The target is glutaredoxin from Bacillales.

Target sequence: MASEESKRLQSDHIEMILYGRPGCHLCDDVEEHIRRLAEEFPITYKVVDITLDMRLEEKYMFTIPVVEINGLEAFVSVDSVVTEEELRLYLQEKMGKCE

Starting nanobody (VHH), numbered sequentially along the chain: EVQLVESGGGVVQPGGSLRLSCAASGFTFSDYTMYWYRQAAGIERELIASITSSGSTLYVKSVKGRFTISRDNSENTMYLQMNSLRAEDTGLYYCAKSVYVYTPGHQKEYSLIFYWGQGTLVTVSS

Predicted starting complex, target first:
């Protein structure tokens, strides 16, 4: 049936990974941005707790929340944290020539 | 069982119009965001428009102002009105529905599974 073939024909979608930690309010804000955008864009996403992996903690502890999109670190948090609108504009650009 | 059936494709000259339809069954249509994708020869399938359960719409820049996505929840049908068609709009047009699958654990994973129609061909040629 079409539904089983549809599952095997994994389509064009946006893969996101949010690197953060428990107790990080800014990480929680970014997760909510992703959740809201997932209602509009075809986003699959994962939320990774960096404290459970020493290599991730060493890499990211000073820059979380970090948003990886399609394998690229699109946003790191050095001076500011990505807003929902900044994420939306980025996704629109990546999904072709969006407004 | 989820079924999506596209129709309305055809051959049209540049500047012309077509209206595509996507008939849906096997799920509560009004609860889901619906999508139109297209695939031209030699490139990956690309999203062109989406419409949420509340009717909010999203368009990629290449079609904004020329294409209009809409839905009729009483008929379980989504539409794509395509105006001012160009040669680059040629391709196979798919309607789609997605479902999130949550995997619990230390890492929260929200996977997306798509259900696709078989597509309807749009050819824009002079």
């Amino acid at each position: 049936m079409a539904s089983e073939e549809s599952k095997r024909l994994q389509s064009d979608h946006i893969e996101m990974i949010l690197y953060g930690r428990p107790g990080c309010h800014l990480c929680d804000d970014v997760e909510e941005h992703i959740r809201r955008l997932a209602e509009e864009f075809p986003i699959t996403y994962k939320v990774v707790d960096i404290t459970l992996d020493m290599r991730l903690e060493e890499k990211y502890m000073f820059t979380i929340p970090v948003v990886e999109i399609n394998g690229l670190e699109a946003f790191v948090s050095v001076d500011s944290v990505v807003t929902e609108e900044e994420l939306r504009l980025y996704l629109q650009e990546k999904m072709g020539k969006c407004e | 069982e989820v079924q999506l059936v596209e129709s309305g494709g055809g051959v049209v000259q540049p500047g012309g119009s077509l209206r595509l339809s996507c008939a849906a069954s096997g799920f509560t249509f009004s609860d889901y965001t619906m999508y139109w994708y297209r695939q031209a020869a030699g490139i990956e399938r690309e999203l062109i428009a989406s419409i949420t359960s509340s009717g909010s719409t999203l368009y990629v820049k290449s079609v904004k102002g020329r294409f209009t996505i809409s839905r009729d929840n009483s008929e379980n049908t989504m539409y794509l009105q395509m105006n001012s068609l160009r040669a680059e709009d040629t391709g196979l047009y798919y309607c789609a529905k997605s479902v999130y699958v949550y995997t619990p654990g230390h890492q929260k994973e929200y996977s997306l599974i798509f259900y696709w129609g078989q597509g309807t061909l749009v050819t824009v040629s002079s």

All structures and binding effects here are predicted by computation, and none has been measured.

Tyr110→Phe + Ser111→Phe is predicted to bind more weakly than the starting design. In the binder's CDR3, Tyr110 lies against target Tyr45 and forms backbone hydrogen bonds with it and with target Thr44, which binder Ser111 only grazes. The variant cannot be placed reliably, so the cost may come from the lost hydroxyl, the added bulk at 111, or both. The start remains the working design.

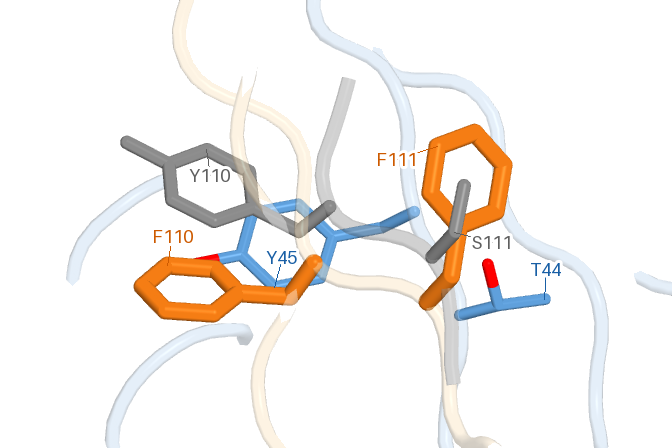
Tyr110→Phe + Ser111→Phe overlaid on the earlier pose near target Thr44 and Tyr45, with old side chains gray, new ones orange and target residues blue. Throughout, dashed lines are the polar contacts of just the one model drawn; only those that persist from model to model count as bonds in the text.

Tyr115→Asp is predicted to bind more tightly and becomes the working design. Neither the tyrosine nor the aspartate at this CDR3 position keeps a steady contact with the target, so the contacts do not explain the gain.

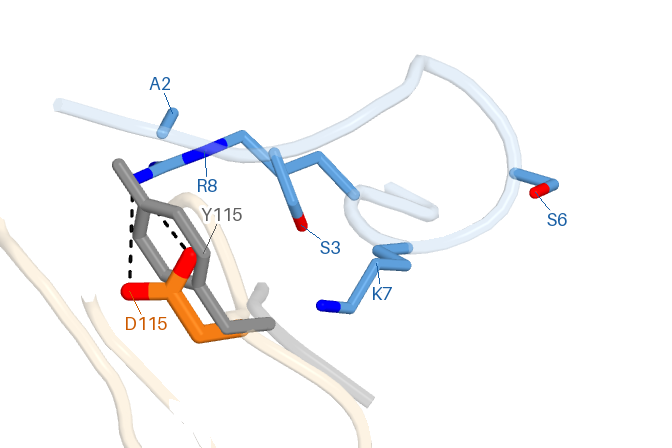
Tyr115→Asp, shown with target Ser6, Lys7 and Arg8.

With Tyr110→Ile + Ile113→Tyr, predicted affinity is much lower. Binder Ile113 has no consistent partner on the target, whereas Tyr110 rests on target Tyr45. A branched isoleucine may be a poor substitute for that flat ring, but the binding geometry is uncertain and the two CDR3 mutations cannot be separated.

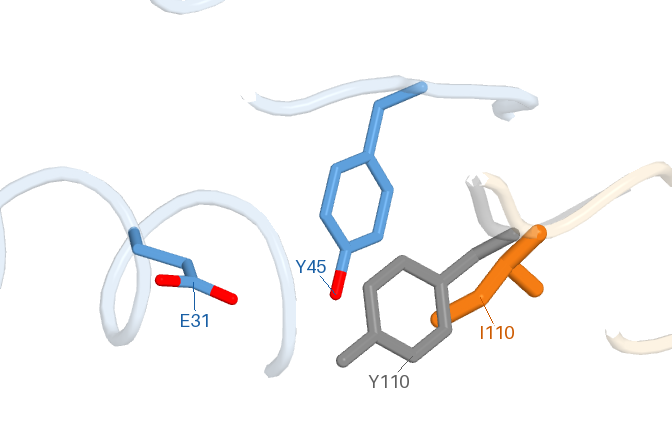
Tyr110→Ile, shown with target Glu31 and Tyr45.

Gln107→Val + Phe114→Leu is predicted to be strongly advantageous, and both CDR3 mutations are carried forward. Gln107 touches target Val48, while the valine meets both Val48 and Lys46. At binder position 114, the contact moves from target Pro42 to Asp12. Valine favors an extended backbone and offers a compact nonpolar surface, which plausibly suits this target strand, although the gain belongs to the pair.

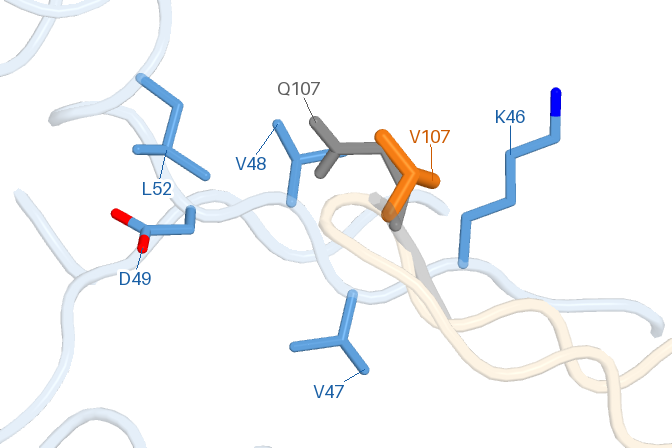
Gln107→Val, shown with target Lys46, Val47 and Val48.

The Thr33→Tyr + Tyr110→Trp design is predicted to bind much more weakly. In the working design, Thr33 of CDR1 hydrogen-bonds to the backbone of target Glu39, and Tyr110 pairs with target Tyr45. Both replacements are larger and may crowd these sites, though the variant yields no dependable structure in which to check this.

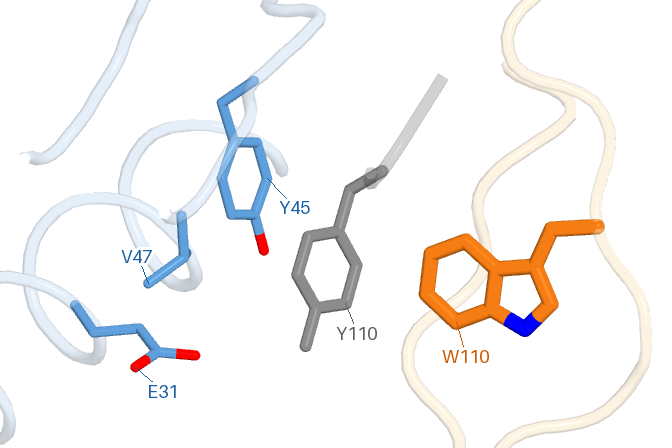
Tyr110→Trp overlaid on the earlier pose, with target Glu31, Tyr45 and Val47.

Tyr110→Asn + Leu112→Tyr is predicted to be severely damaging. Leu112 of CDR3 sits among target His13, Pro42, Ile43 and Thr44, and its backbone hydrogen-bonds to Thr44. The new contacts are unresolved. Tyrosine may be too large for the leucine's place, while a small, polar asparagine at 110 would offer less surface to target Tyr45.

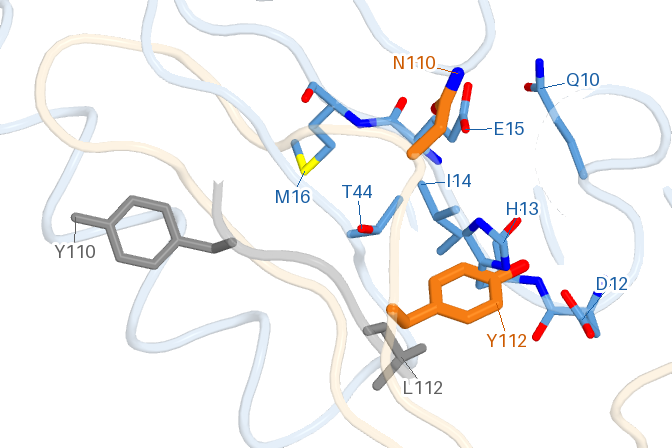
Tyr110→Asn + Leu112→Tyr overlaid on the earlier pose, with target Asp12, His13 and Thr44.

Leu58→Gly lowers predicted affinity sharply. This CDR2 leucine lies against target Phe41, and the glycine variant has no well-defined position on the target. Removing the side chain probably gives up a useful hydrophobic contact, and glycine may also loosen the local backbone.

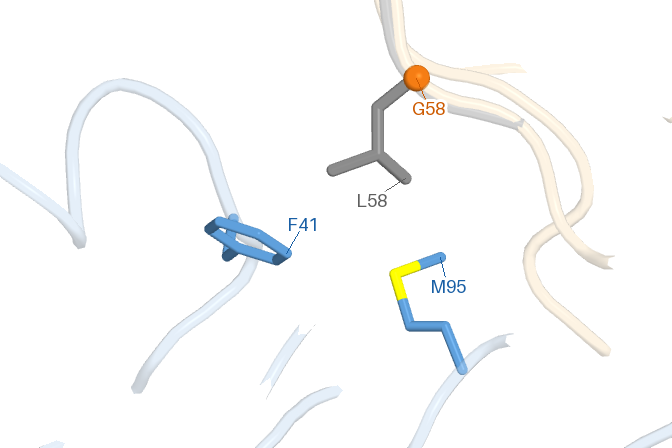
Leu58→Gly overlaid on the earlier pose, with target Phe41 and Met95.

For Leu112→Lys, binding is predicted to be much weaker. The leucine is surrounded by target His13 and the stretch from Pro42 to Thr44, none of which offers an acidic side chain. The lysine's contacts are uncertain, but a likely explanation is the cost of taking a charge partly out of water without a partner.

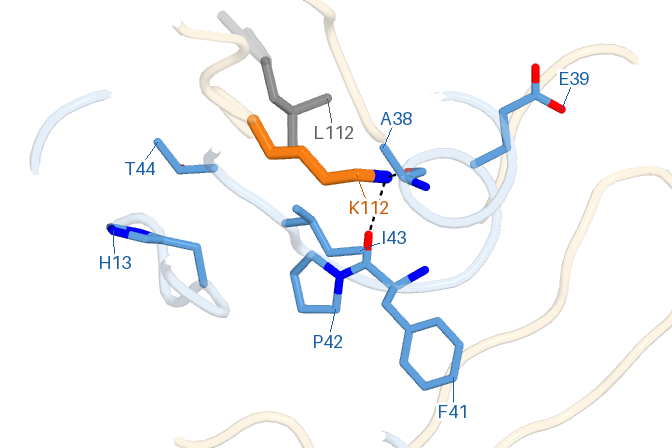
Leu112→Lys, shown with target His13, Pro42, Ile43 and Thr44.

His106→Tyr + Ser111→Thr is predicted to bind more tightly, and both CDR3 mutations join the working design. Tyr106 keeps the histidine's contact with target Leu52 and adds a main-chain hydrogen bond with target Asp49. Thr111, like the serine, only brushes target Thr44. The added bond extends the pairing between CDR3 and the target strand and may underlie the gain, but neither mutation is tested alone.

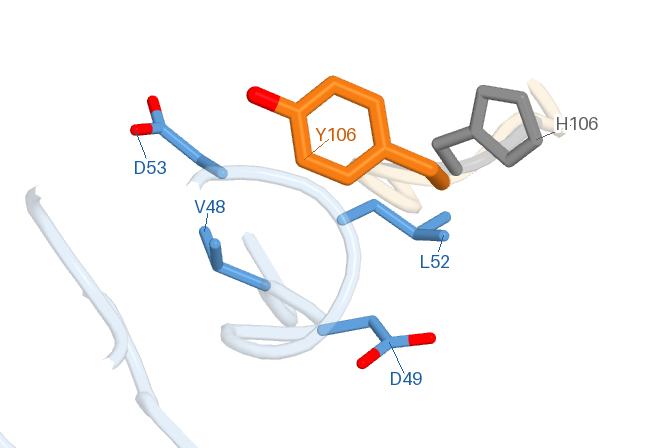
His106→Tyr, shown with target Val48, Asp49 and Leu52.

Predicted affinity for Thr52→Tyr + Tyr100→Pro is far lower. Thr52 of CDR2 touches target Glu40, while Tyr100 of CDR3 hydrogen-bonds to the backbone of target Ala38 and Ile43 and rests against the latter. Proline cannot make those side-chain bonds and restricts the loop, and a tyrosine at 52 may not fit. With no reliable model of the complex, either could be responsible.

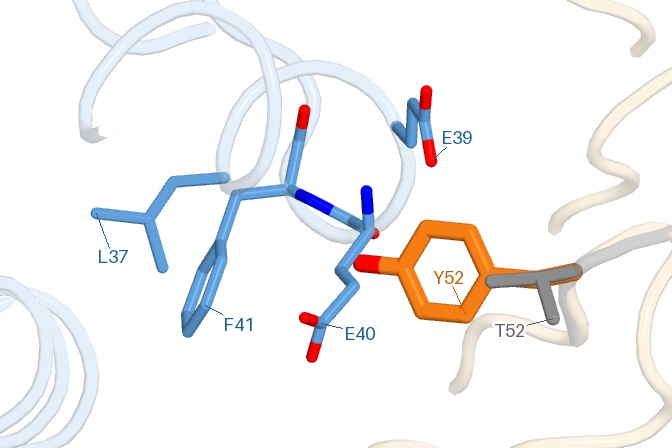
Thr52→Tyr overlaid on the earlier pose, with target Glu39, Glu40 and Phe41.

Tyr35→Glu + Leu58→Phe is predicted to be highly damaging. Tyr35 of CDR1 covers target Pro42, and binder Leu58 now contacts both Phe41 and Met95 of the target. The variant's placement is unclear. Glutamate would bring a charge to the nonpolar proline ring, and phenylalanine, though hydrophobic, may have an unsuitable shape for position 58.

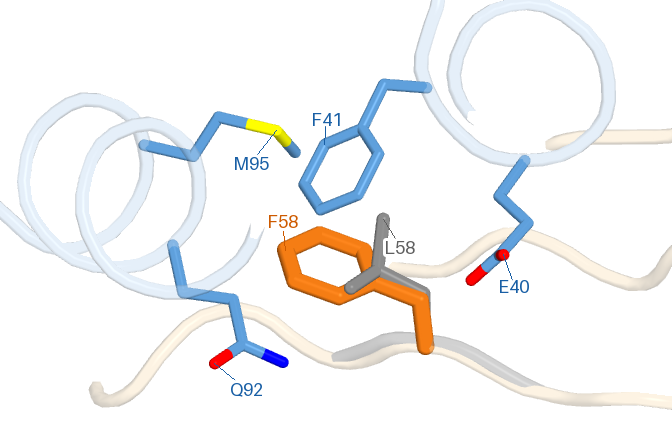
Leu58→Phe overlaid on the earlier pose, with target Phe41, Gln92 and Met95.

Tyr35→Arg + Tyr106→Phe is predicted to bind far more weakly. No trustworthy arrangement emerges, but phenylalanine could in principle keep both the main-chain bond to target Asp49 and the contact with target Leu52. Suspicion therefore falls more on the arginine, which, like glutamate, replaces the ring over target Pro42 with a charged group. Neither design isolates position 35, so this remains an inference.

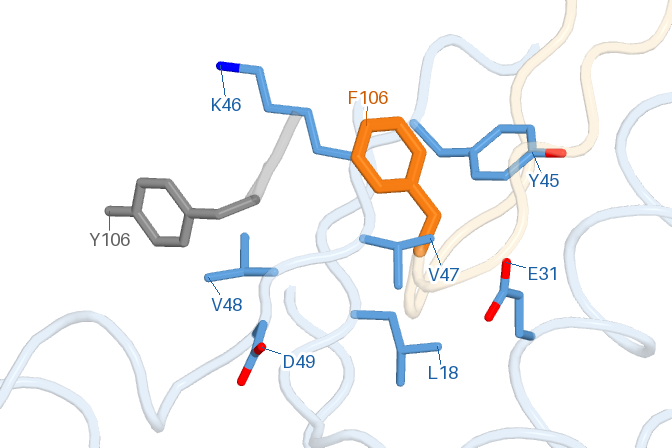
Tyr106→Phe overlaid on the earlier pose, with target Val47, Val48 and Asp49.

With Thr52→Ser + Val107→Glu, predicted affinity is lower. Glu107 retains the valine's contacts with target Lys46 and Val48 and adds a salt bridge to Lys46. Ser52 loses the threonine's contact with target Glu40 and only skims Glu39. A surface salt bridge often repays little of the cost of displacing water, so it may fail to offset the loss of the valine or of the threonine's methyl group.

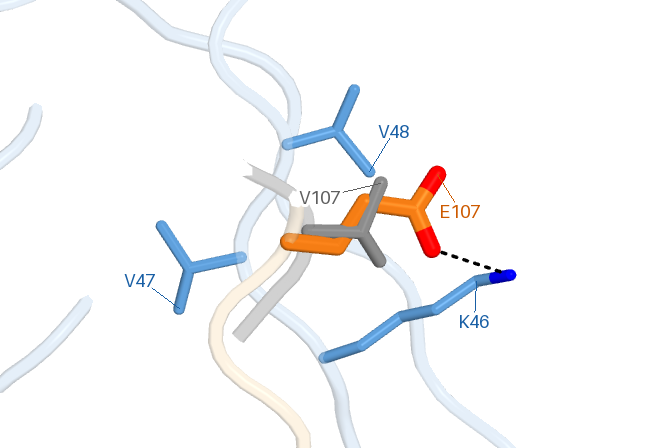
Val107→Glu, shown with target Lys46, Val47 and Val48.

The Tyr100→Trp + Leu112→Gln design has much lower predicted affinity. Tryptophan lacks the hydroxyl with which Tyr100 reaches the backbone of target Ala38 and Ile43, and glutamine puts a polar amide where leucine meets target Pro42, Ile43 and Thr44. Both are plausible costs, although the variant's own contacts cannot be assigned.

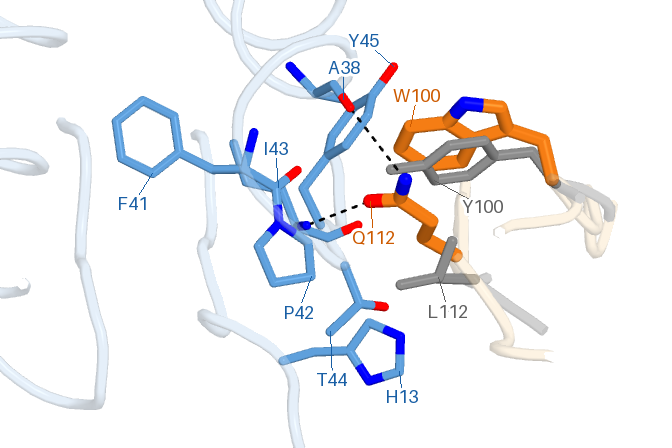
Tyr100→Trp + Leu112→Gln, shown with target Ala38, Pro42, Ile43 and Thr44.

Leu112→Pro is predicted to be very damaging. Beyond its side-chain contacts, Leu112 bonds to target Thr44 through its backbone. Proline has no amide hydrogen and constrains the chain, so it could disturb both the bond and the packing. The modelled complex is too uncertain to show which matters more.

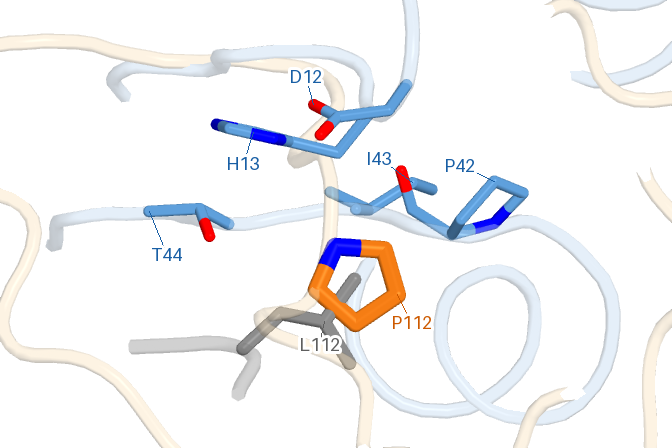
Leu112→Pro overlaid on the earlier pose, with target Pro42, Ile43 and Thr44.

Leu58→Arg is predicted to bind much more weakly. The arginine forms a salt bridge with target Glu40, but it gives up the leucine's contacts with target Phe41 and Met95 and lies against the like-charged target Arg88. Together with the glycine result, this suggests that hydrophobic packing matters here, with charge repulsion a possible added penalty.

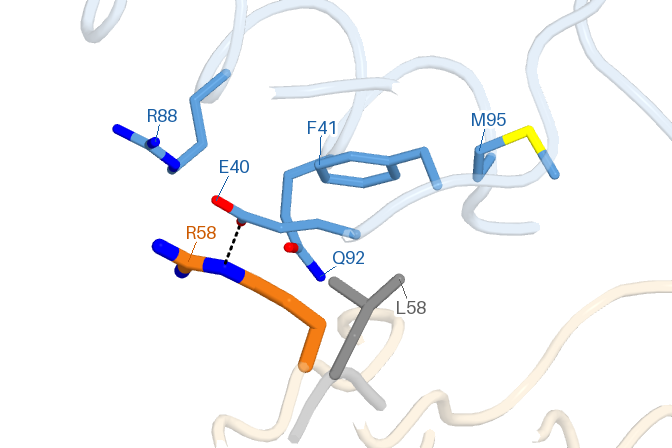
Leu58→Arg, shown with target Glu40, Phe41, Arg88 and Met95.

Thr111→Gln is predicted to be tolerated, with affinity essentially unchanged, and is not carried forward. Both side chains make only glancing contact with target Thr44, which may be why the exchange matters little. Neighboring binder Tyr110 regains a backbone hydrogen bond to Thr44, without evident benefit.

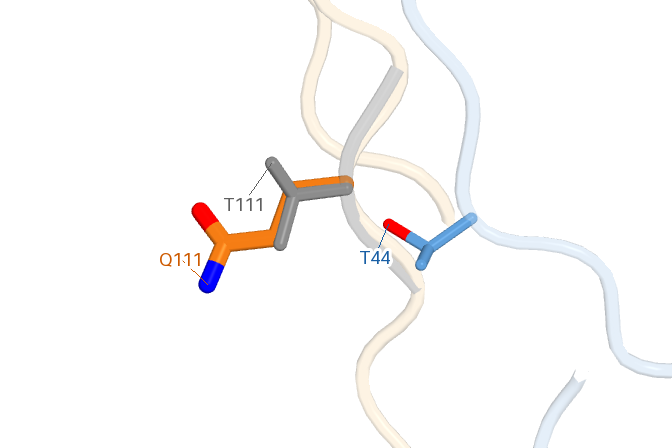
Thr111→Gln, shown with target Thr44.

The best design of the series carries His106→Tyr + Gln107→Val + Ser111→Thr + Phe114→Leu + Tyr115→Asp. It is predicted to bind much more tightly than the start, and its interface is modelled with confidence.

Final sequence: EVQLVESGGGVVQPGGSLRLSCAASGFTFSDYTMYWYRQAAGIERELIASITSSGSTLYVKSVKGRFTISRDNSENTMYLQMNSLRAEDTGLYYCAKSVYVYTPGYVKEYTLILDWGQGTLVTVSS

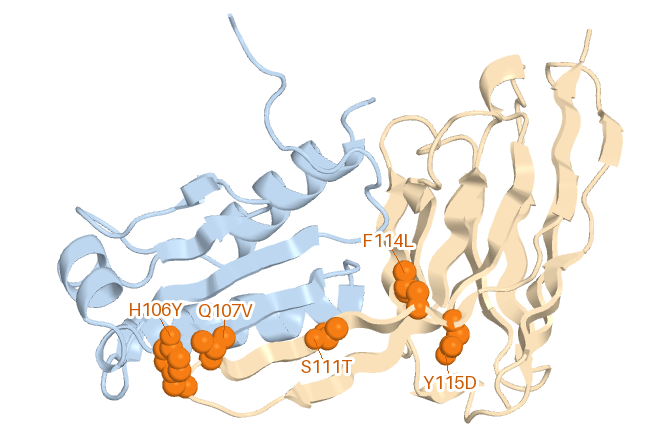
The final complex, with the target pale blue, the binder pale orange and the side chains that differ from the start as orange spheres.

The predictions favor a binder whose CDR3 runs along the target strand from Ile43 to Asp49, with backbone hydrogen bonds from binder positions 106, 108, 110 and 112 to target Asp49, Val47, Tyr45 and Thr44, respectively. The preferred side chains are a tyrosine at 106 against target Leu52, a compact valine at 107 against target Lys46 and Val48, a tyrosine at 110 against target Tyr45, and a leucine at 112 against target Pro42 and Ile43. Of these, only position 112 is tested by single mutations. Binder Lys108 adds a salt bridge to target Glu31 but is never varied.

Around target residues 38 to 42, the predictions favor nonpolar packing combined with hydrogen bonds to the target backbone. Binder Leu58 covers target Phe41 and Met95, Tyr35 covers target Pro42, and Thr33, Ser50 and Tyr100 supply hydroxyls for the bonds. The unvaried framework residues Leu47 and Val60 also contact target Met95.

The clearest things to avoid are lysine or proline at binder position 112 and glycine or arginine at 58. Paired mutations also caution against charge at 35, added bulk at 33 or 52, and replacing Tyr100 or Tyr110, whereas position 111 accepts threonine or glutamine about equally. Both designs modelled with a new salt bridge have lower predicted affinity, so the predictions favor preserving close packing over trading it for a charge pair.